# A nanobody against a Streptomyces DsbA family protein

Target, a DsbA family protein from Streptomyces (possibly one domain of it): MSDSTPAAPVVLDIWCDLECPDCHQALSDVRAVRARYGDRVEIRLRHFPLEKHKHAYAAAQAAEEATAQGQDWPYIEALLARTADLGRTGEPVLLDVARELDLDAEEFDTALIDGRHLLIVDADQAEGKAIGVTAT

Starting nanobody, numbered sequentially along the chain: QVQLQESGGGLVQAGGSLRLSCAASAALSRFLLIGWYRQAPGKERAAAAAAFGDGSTTAADSVKGRFTISRDNAKNTVYLQMNSLKPEDTAVYYCAAVLRRYPRTAYWGQGTQVTVSS

Here is the predicted structure of the unmutated complex.
């Protein structure tokens, strides 16, 4: 009997500020890594909101709410395509993206107000600082 | 499963002090982050002060020098000493924690009301 164990995927953490246009540019790299390695890699977005981006904390919480609703990467990609709008307009963009994806936008608004995801965002940022992340 | 129970809230005059307590159902060494978040009427919830597993602490700029986070490992309890209280400190204060082993799961207490009168 052959005794083989399937290899677990390598986890690749990508530290992002969701108001940062550089993270939007990084999506092509994400797609290329997935195309090359397939199921051998799992790409996880880790939050690193920068102080200079006043909507980055709200955007990180919104991405966590999209994760809770089962559509993390579609939401992240759609939001990153709108970093200029997010910077100019703020939190209404977060709800508009949720509606365009047919997500529960009322729950997004509730989650932003009650801060249910804020602790996860703070924990990600703290771990990023501990390993030396200074920019995304 | 972690449970967090806050206590020590109440009404205090401006310039006064309160100490909030958060009793955890797990040893404090198990937390990546344990801290205090607050939500003022009509405002979004925000961090006030936190302690991390490496022993470091943080505090929001609005409370630096006035709020001090500390712990009693024997009682699995974290404290928030709040001095020189201002009316803008009026909020519901929540204890919140993330475990080292399960860093994607947040645990929240029920909150305790702090009211600072002028």
């Amino acid at each position: 009997m052959s005794d083989s164990t399937p290899a677990a995927p390598v986890v690749l953490d990508i530290w992002c500020d969701l108001e940062c246009p550089d993270c939007h540019q990084a999506l092509s790299d994400v797609r290329a890594v997935r195309a090359r390695y397939g199921d051998r890699v799992e790409i996880r977005l880790r939050h690193f909101p920068l102080e200079k981006h006043k909507h980055a904390y709200a955007a990180a919480q919104a991405a966590e709410e999209a994760t809770a609703q089962g559509q993390d990467w579609p939401y992240i990609e759609a939001l990153l395509a709108r970093t200029a709008d997010l910077g100019r307009t703020g939190e209404p963009v977060l709800l508009d993206v949720a509606r365009e994806l047919d997500l529960d936008a009322e729950e997004f608004d509730t989650a932003l107000i009650d801060g249910r995801h804020l602790l996860i965002v703070d924990a990600d940022q703290a771990e990023g600082k501990a390993i030396g992340v200074t920019a995304t | 499963q972690v449970q967090l129970q806050e206590s020590g809230g109440g009404l205090v005059q401006a310039g006064g002090s309160l100490r909030l307590s958060c009793a955890a159902s797990a040893a404090l060494s198990r937390f990546l982050l344990i801290g205090w978040y607050r939500q003022a009427p009509g405002k979004e919830r925000a961090a006030a002060a936190a302690a991390f597993g490496d022993g470091s602490t943080t505090a929001a700029d609005s409370v630096k020098g006035r709020f001090t986070i500390s712990r009693d490992n024997a009682k699995n309890t974290v404290y928030l000493q709040m001095n020189s209280l201002k009316p803008e400190d009026t909020a519901v204060y929540y204890c919140a924690a993330v475990l080292r082993r399960y860093p994607r799961t947040a645990y929240w207490g029920q909150g305790t009301q702090v009211t600072v009168s002028s």

All structures and binding outcomes here are computed predictions, not measurements.

## CDR3 and CDR1 around target Leu119

The first candidate, Tyr107Pro, replaces a CDR3 tyrosine that only grazes target Leu119. Think of it as a large downgrade to predicted binding. No reliable pose emerges. Proline restricts the backbone and lacks an amide hydrogen, so it may distort the base of the loop.

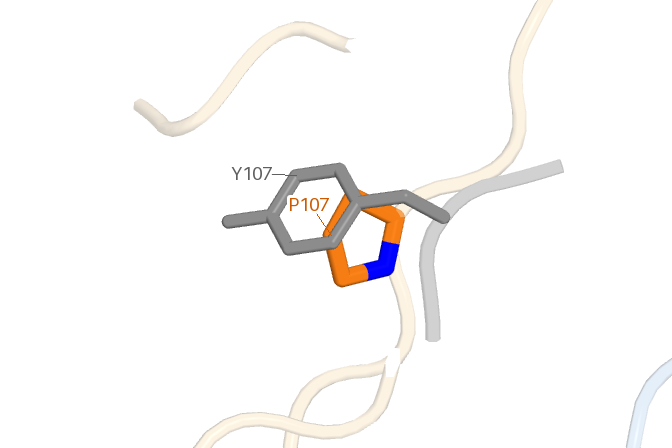
Tyr107Pro, with no target residue close enough to draw; close-ups show old side chains in gray, new ones in orange and target residues in blue. Here and below, any dashes link polar atoms that lie close in one sampled model; only those that persist from model to model count as bonds in the text.

Leu33Glu changes a CDR1 leucine that rests against target Leu119, Asp122 and Ala123. Carrying it, the binder forms a weaker predicted interaction than the running best, still the starting design. Glu33 keeps only Leu119, and binder Arg104 trades its salt bridge with target Glu64 for one with Glu127. A carboxylate probably sits poorly between a leucine and an aspartate.

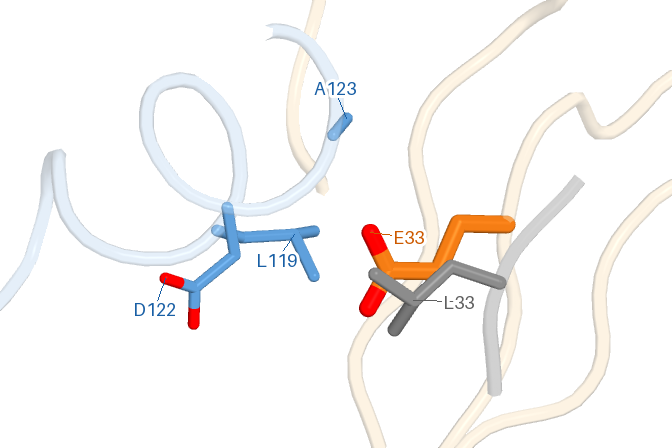
Leu33Glu with target Leu119, Asp122 and Ala123.

Val98Trp enlarges a CDR3 valine that lies against target Leu119. With this replacement, the binder is predicted to bind far more loosely. The complex has no dependable pose, plausibly because the indole is too big for the space.

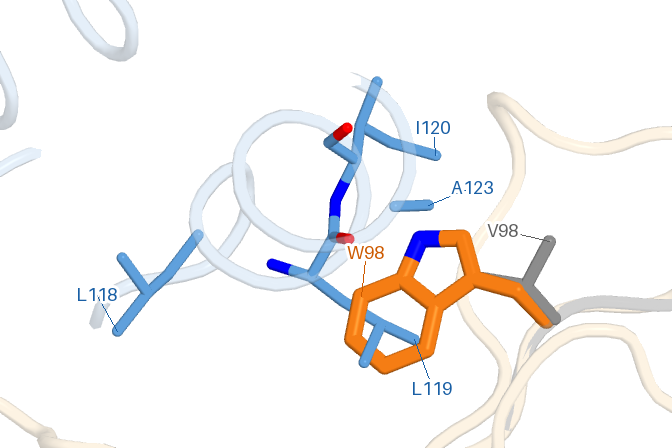
Val98Trp laid onto the earlier design's pose, with target Leu118, Leu119, Ile120 and Ala123.

Ala106 in CDR3 touches target Leu119 and Ile120. Consider Ala106Tyr, which sharply worsens predicted binding. Again the model cannot place the binder with confidence, suggesting that a long, rigid ring does not fit here.

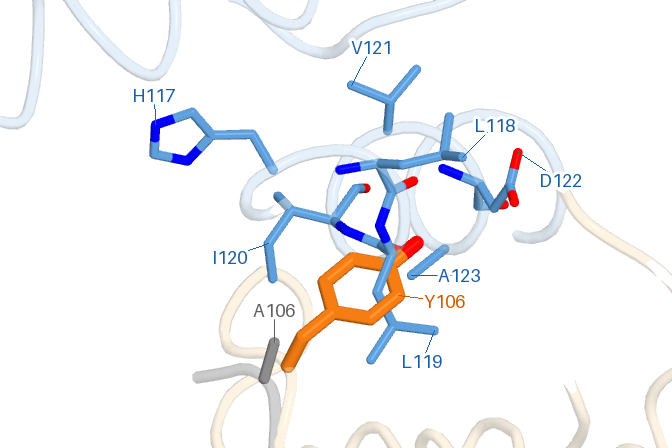
Ala106Tyr laid onto the earlier design's pose, with target residues His117 through Ala123.

## The middle of CDR3

Tyr102Phe removes the hydroxyl from a residue with no steady target contact. Following this replacement, the complex shows improved predicted binding, and the candidate becomes the running best. Phe102 has no steady contact either, though framework Glu44 now touches target Ile113. The contacts do not clearly explain the gain.

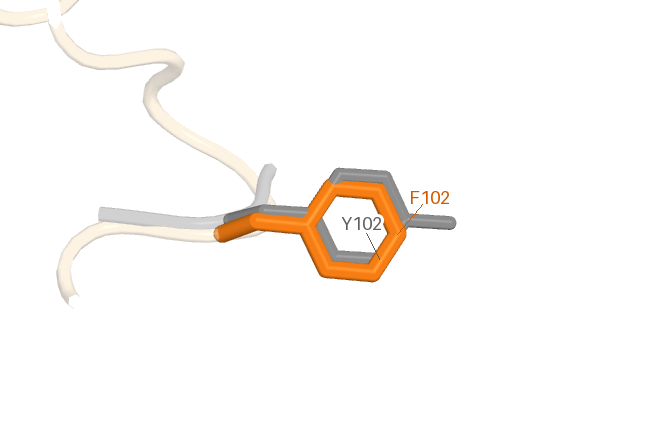
Tyr102Phe, with no target residue close enough to draw.

Next door, Arg101 also lacks a lasting partner on the target. If Arg101Ser were adopted, predicted binding would be about the same, so arginine stays. Ser101 finds no partner. Binder Leu32 gains target Ala123 and Phe102 gains target Arg44 and Arg46, while the Arg104 salt bridge to target Glu64 disappears. These shifts may offset one another.

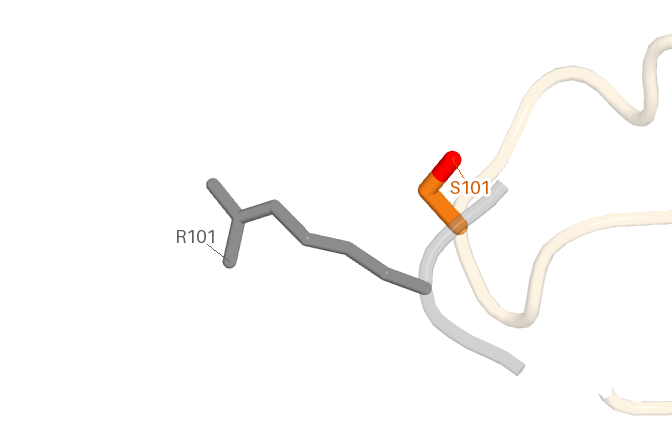
Arg101Ser, with no target residue near enough to show.

Pro103Gln replaces a proline that brushes target Ile120. Think of this one as a downgrade to predicted binding. Gln103 does form a hydrogen bond with target Glu127, but losing proline's hold on the loop shape may cost more than that bond returns.

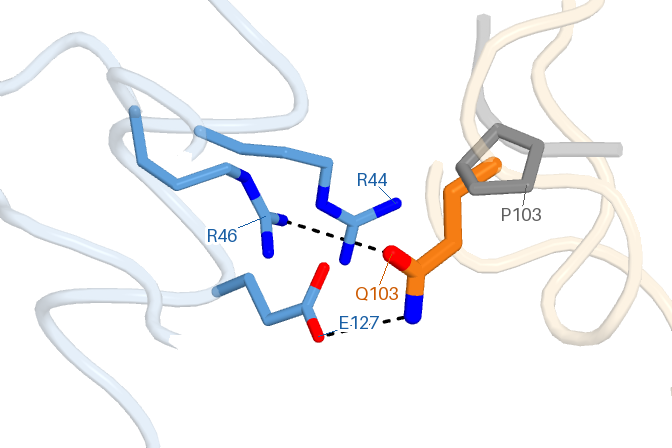
Pro103Gln with target Arg44, Arg46 and Glu127.

## The helix from Leu118 to Ala126 and its surroundings

Phe52His changes a CDR2 ring that sits on target Ala126. Carrying it, the binder forms a predicted interaction that roughly matches the running best, and phenylalanine is retained. The smaller, more polar His52 hardly reaches Ala126, so close packing there seems dispensable.

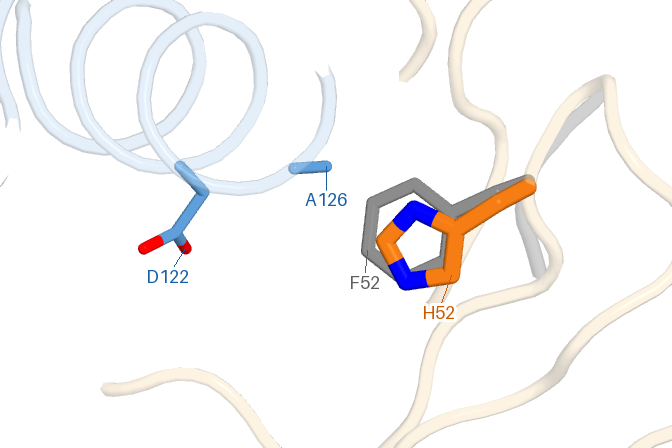
Phe52His with target Asp122 and Ala126.

Leu33Tyr puts a ring in place of the leucine touching target Leu119, Asp122 and Ala123. With this variant, the binder is expected to bind more loosely, so it is set aside. Tyr33 keeps Leu119 and Asp122 but loses Ala123. Its bulk may keep the binder from settling against the helix.

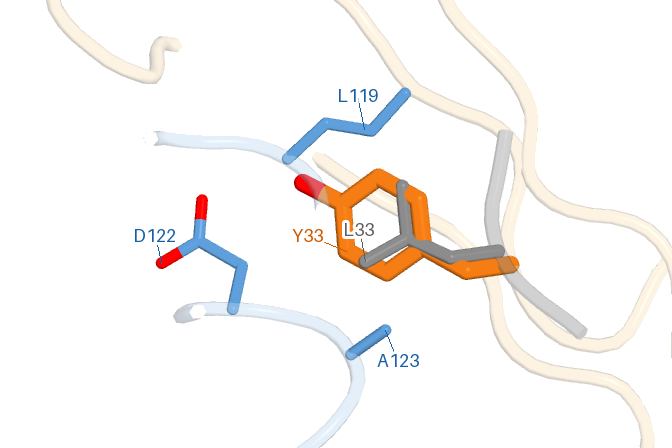
Leu33Tyr with target Leu119, Asp122 and Ala123.

Consider Pro103Lys, at the proline in light contact with target Ile120, which worsens predicted binding. Lys103 holds no steady contact, although binder Val98 gains target Ile120 and Phe102 reaches target Val11 and Glu42. Both a neutral and a charged replacement fare worse here, which supports a structural role for the proline.

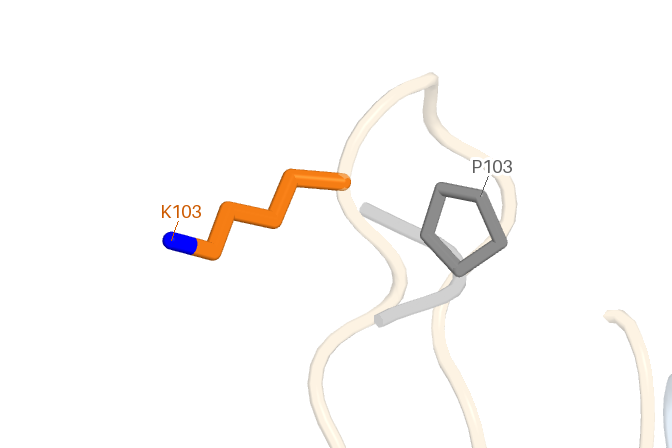
Pro103Lys, with the old binder laid onto the new pose and no target residue close enough to draw.

Phe52Tyr adds a hydroxyl to the ring on target Ala126. Following it, the complex shows improved predicted binding, making this the running best. Tyr52 keeps Ala126, binder Leu32 gains target Ala123, and Phe102 settles on target Arg44 and Arg46. Binder Tyr37 stops packing against target Asp122, and the Arg104 bridge to Glu64 is lost. Most of these shifts also accompany the neutral Arg101Ser, so they are a doubtful explanation. A full-sized ring with a polar tip may simply suit this spot.

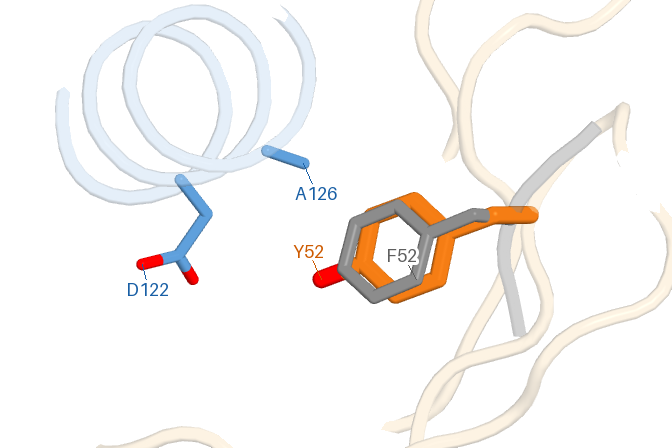
Phe52Tyr with target Asp122 and Ala126.

Phe102Leu swaps the ring now lying on target Arg44 and Arg46 for an aliphatic side chain. If it were adopted, predicted binding would be essentially untouched, and phenylalanine stays. Leu102 meets both arginines, suggesting that nonpolar surface matters more here than aromaticity.

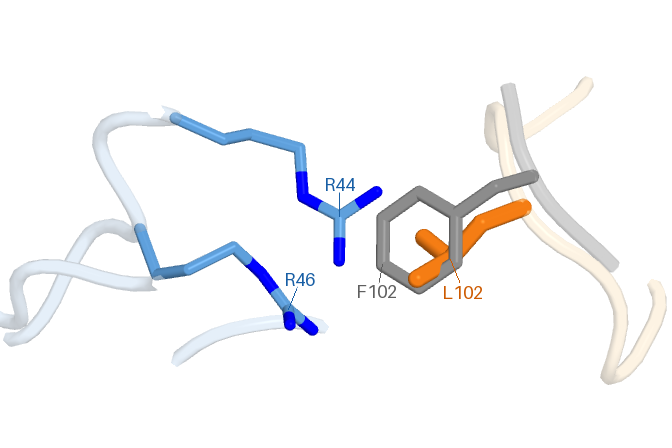
Phe102Leu with target Arg44 and Arg46.

Ala106Ile enlarges an alanine that, in the running best, touches only target Leu119. Think of it as neutral for predicted binding; it is not carried forward. Ile106 adds Ile120, binder Leu32 gains target Glu127 and Arg104 pairs with target Asp124, while Leu33 loses Ala123. The site apparently has room for a branched aliphatic group, though not for tyrosine.

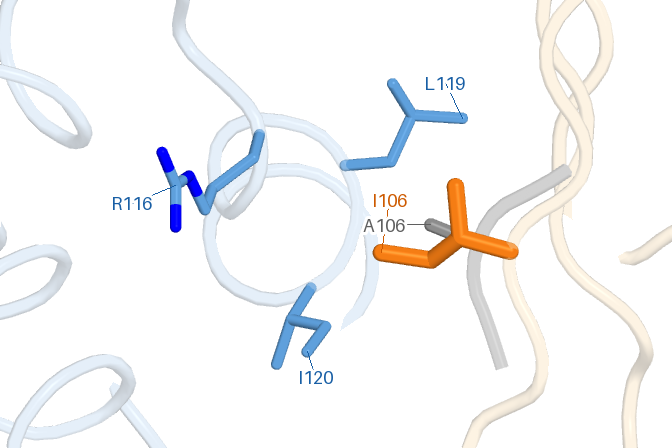
Ala106Ile with target Arg116, Leu119 and Ile120.

Leu33Ala trims the leucine on target Leu119, Asp122 and Ala123 to a methyl group. Carrying it, the binder forms a far stronger predicted interaction and becomes the running best. Ala33 touches only Leu119, but binder Tyr52 gains target Ala123, framework Arg45 gains target Leu118, and Arg104 recovers its bridge to Glu64. Binder Leu32 and Phe102 lose their contacts with Ala123 and the two target arginines, respectively. A small residue probably lets the helix sit closer, consistent with the poorer predictions for the larger glutamate and tyrosine.

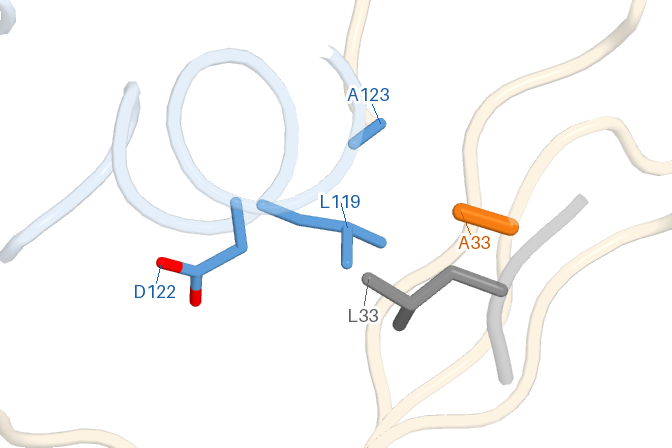
Leu33Ala with target Leu119, Asp122 and Ala123.

## The charged patch around target Glu64

Arg104Asp reverses the charge of a CDR3 residue that forms salt bridges with target Glu64 and Asp124 but lies near the like-charged target Arg46. Once it is adopted, the binder is predicted to bind more tightly, and this becomes the running best. Asp104 rests on target Ile120, albeit close to the negative Glu64. Binder Arg101 takes over the Glu64 bridge, along with the proximity to Arg46, and Val98 gains Ile120 as Ala106 loses it. The benefit may come from a rearranged loop, since the charge contacts alone do not explain it.

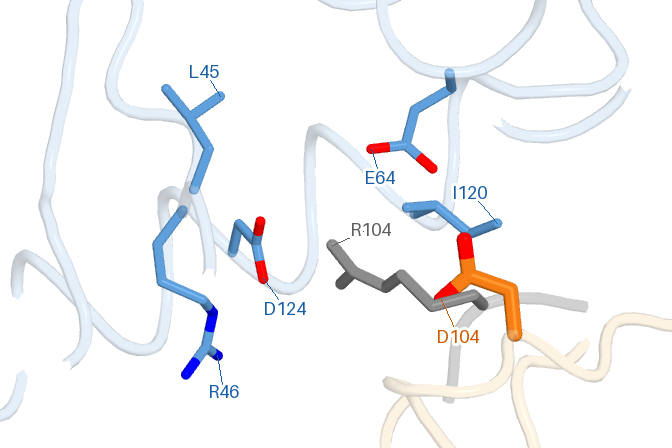
Arg104Asp with target Leu45, Arg46, Glu64, Ile120 and Asp124.

## What the target wants

The best design overall carries Leu33Ala/Phe52Tyr/Tyr102Phe/Arg104Asp. It has a confidently modelled interface and is predicted to bind far better than the start.

Final sequence: QVQLQESGGGLVQAGGSLRLSCAASAALSRFLAIGWYRQAPGKERAAAAAAYGDGSTTAADSVKGRFTISRDNAKNTVYLQMNSLKPEDTAVYYCAAVLRRFPDTAYWGQGTQVTVSS

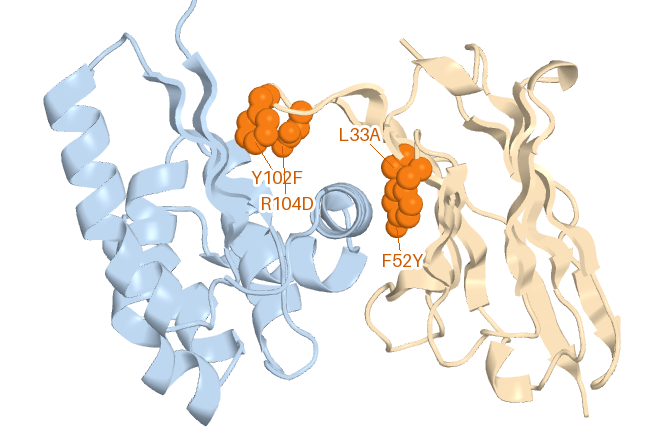
The final complex, with the target pale blue, the binder pale orange and side chains that differ from the start as orange spheres.

The predictions favor a close, mostly nonpolar fit around target Leu119 and Ile120. Binder Ala33, Ala96 and Val98 meet Leu119, while Tyr52 covers target Asp122, Ala123 and Ala126. Position 33 does best when small, and position 52 does best as tyrosine.

The framework supplies further modelled contacts, none tested by replacement. Binder Tyr37 lies on target Leu118 and Leu119 and hydrogen-bonds to Asp122. Binder Gln39, Arg45 and Trp108 hydrogen-bond to the target backbone between Ile113 and Arg116.

In CDR3, the predictions favor proline at 103 and phenylalanine or leucine at 102, against target Arg44 and Arg46. They prefer aspartate to arginine at 104, with Arg101 then pairing with target Glu64 and Asp124. They disfavor glutamate or tyrosine at 33, large rings at 98 and 106, and proline at 107.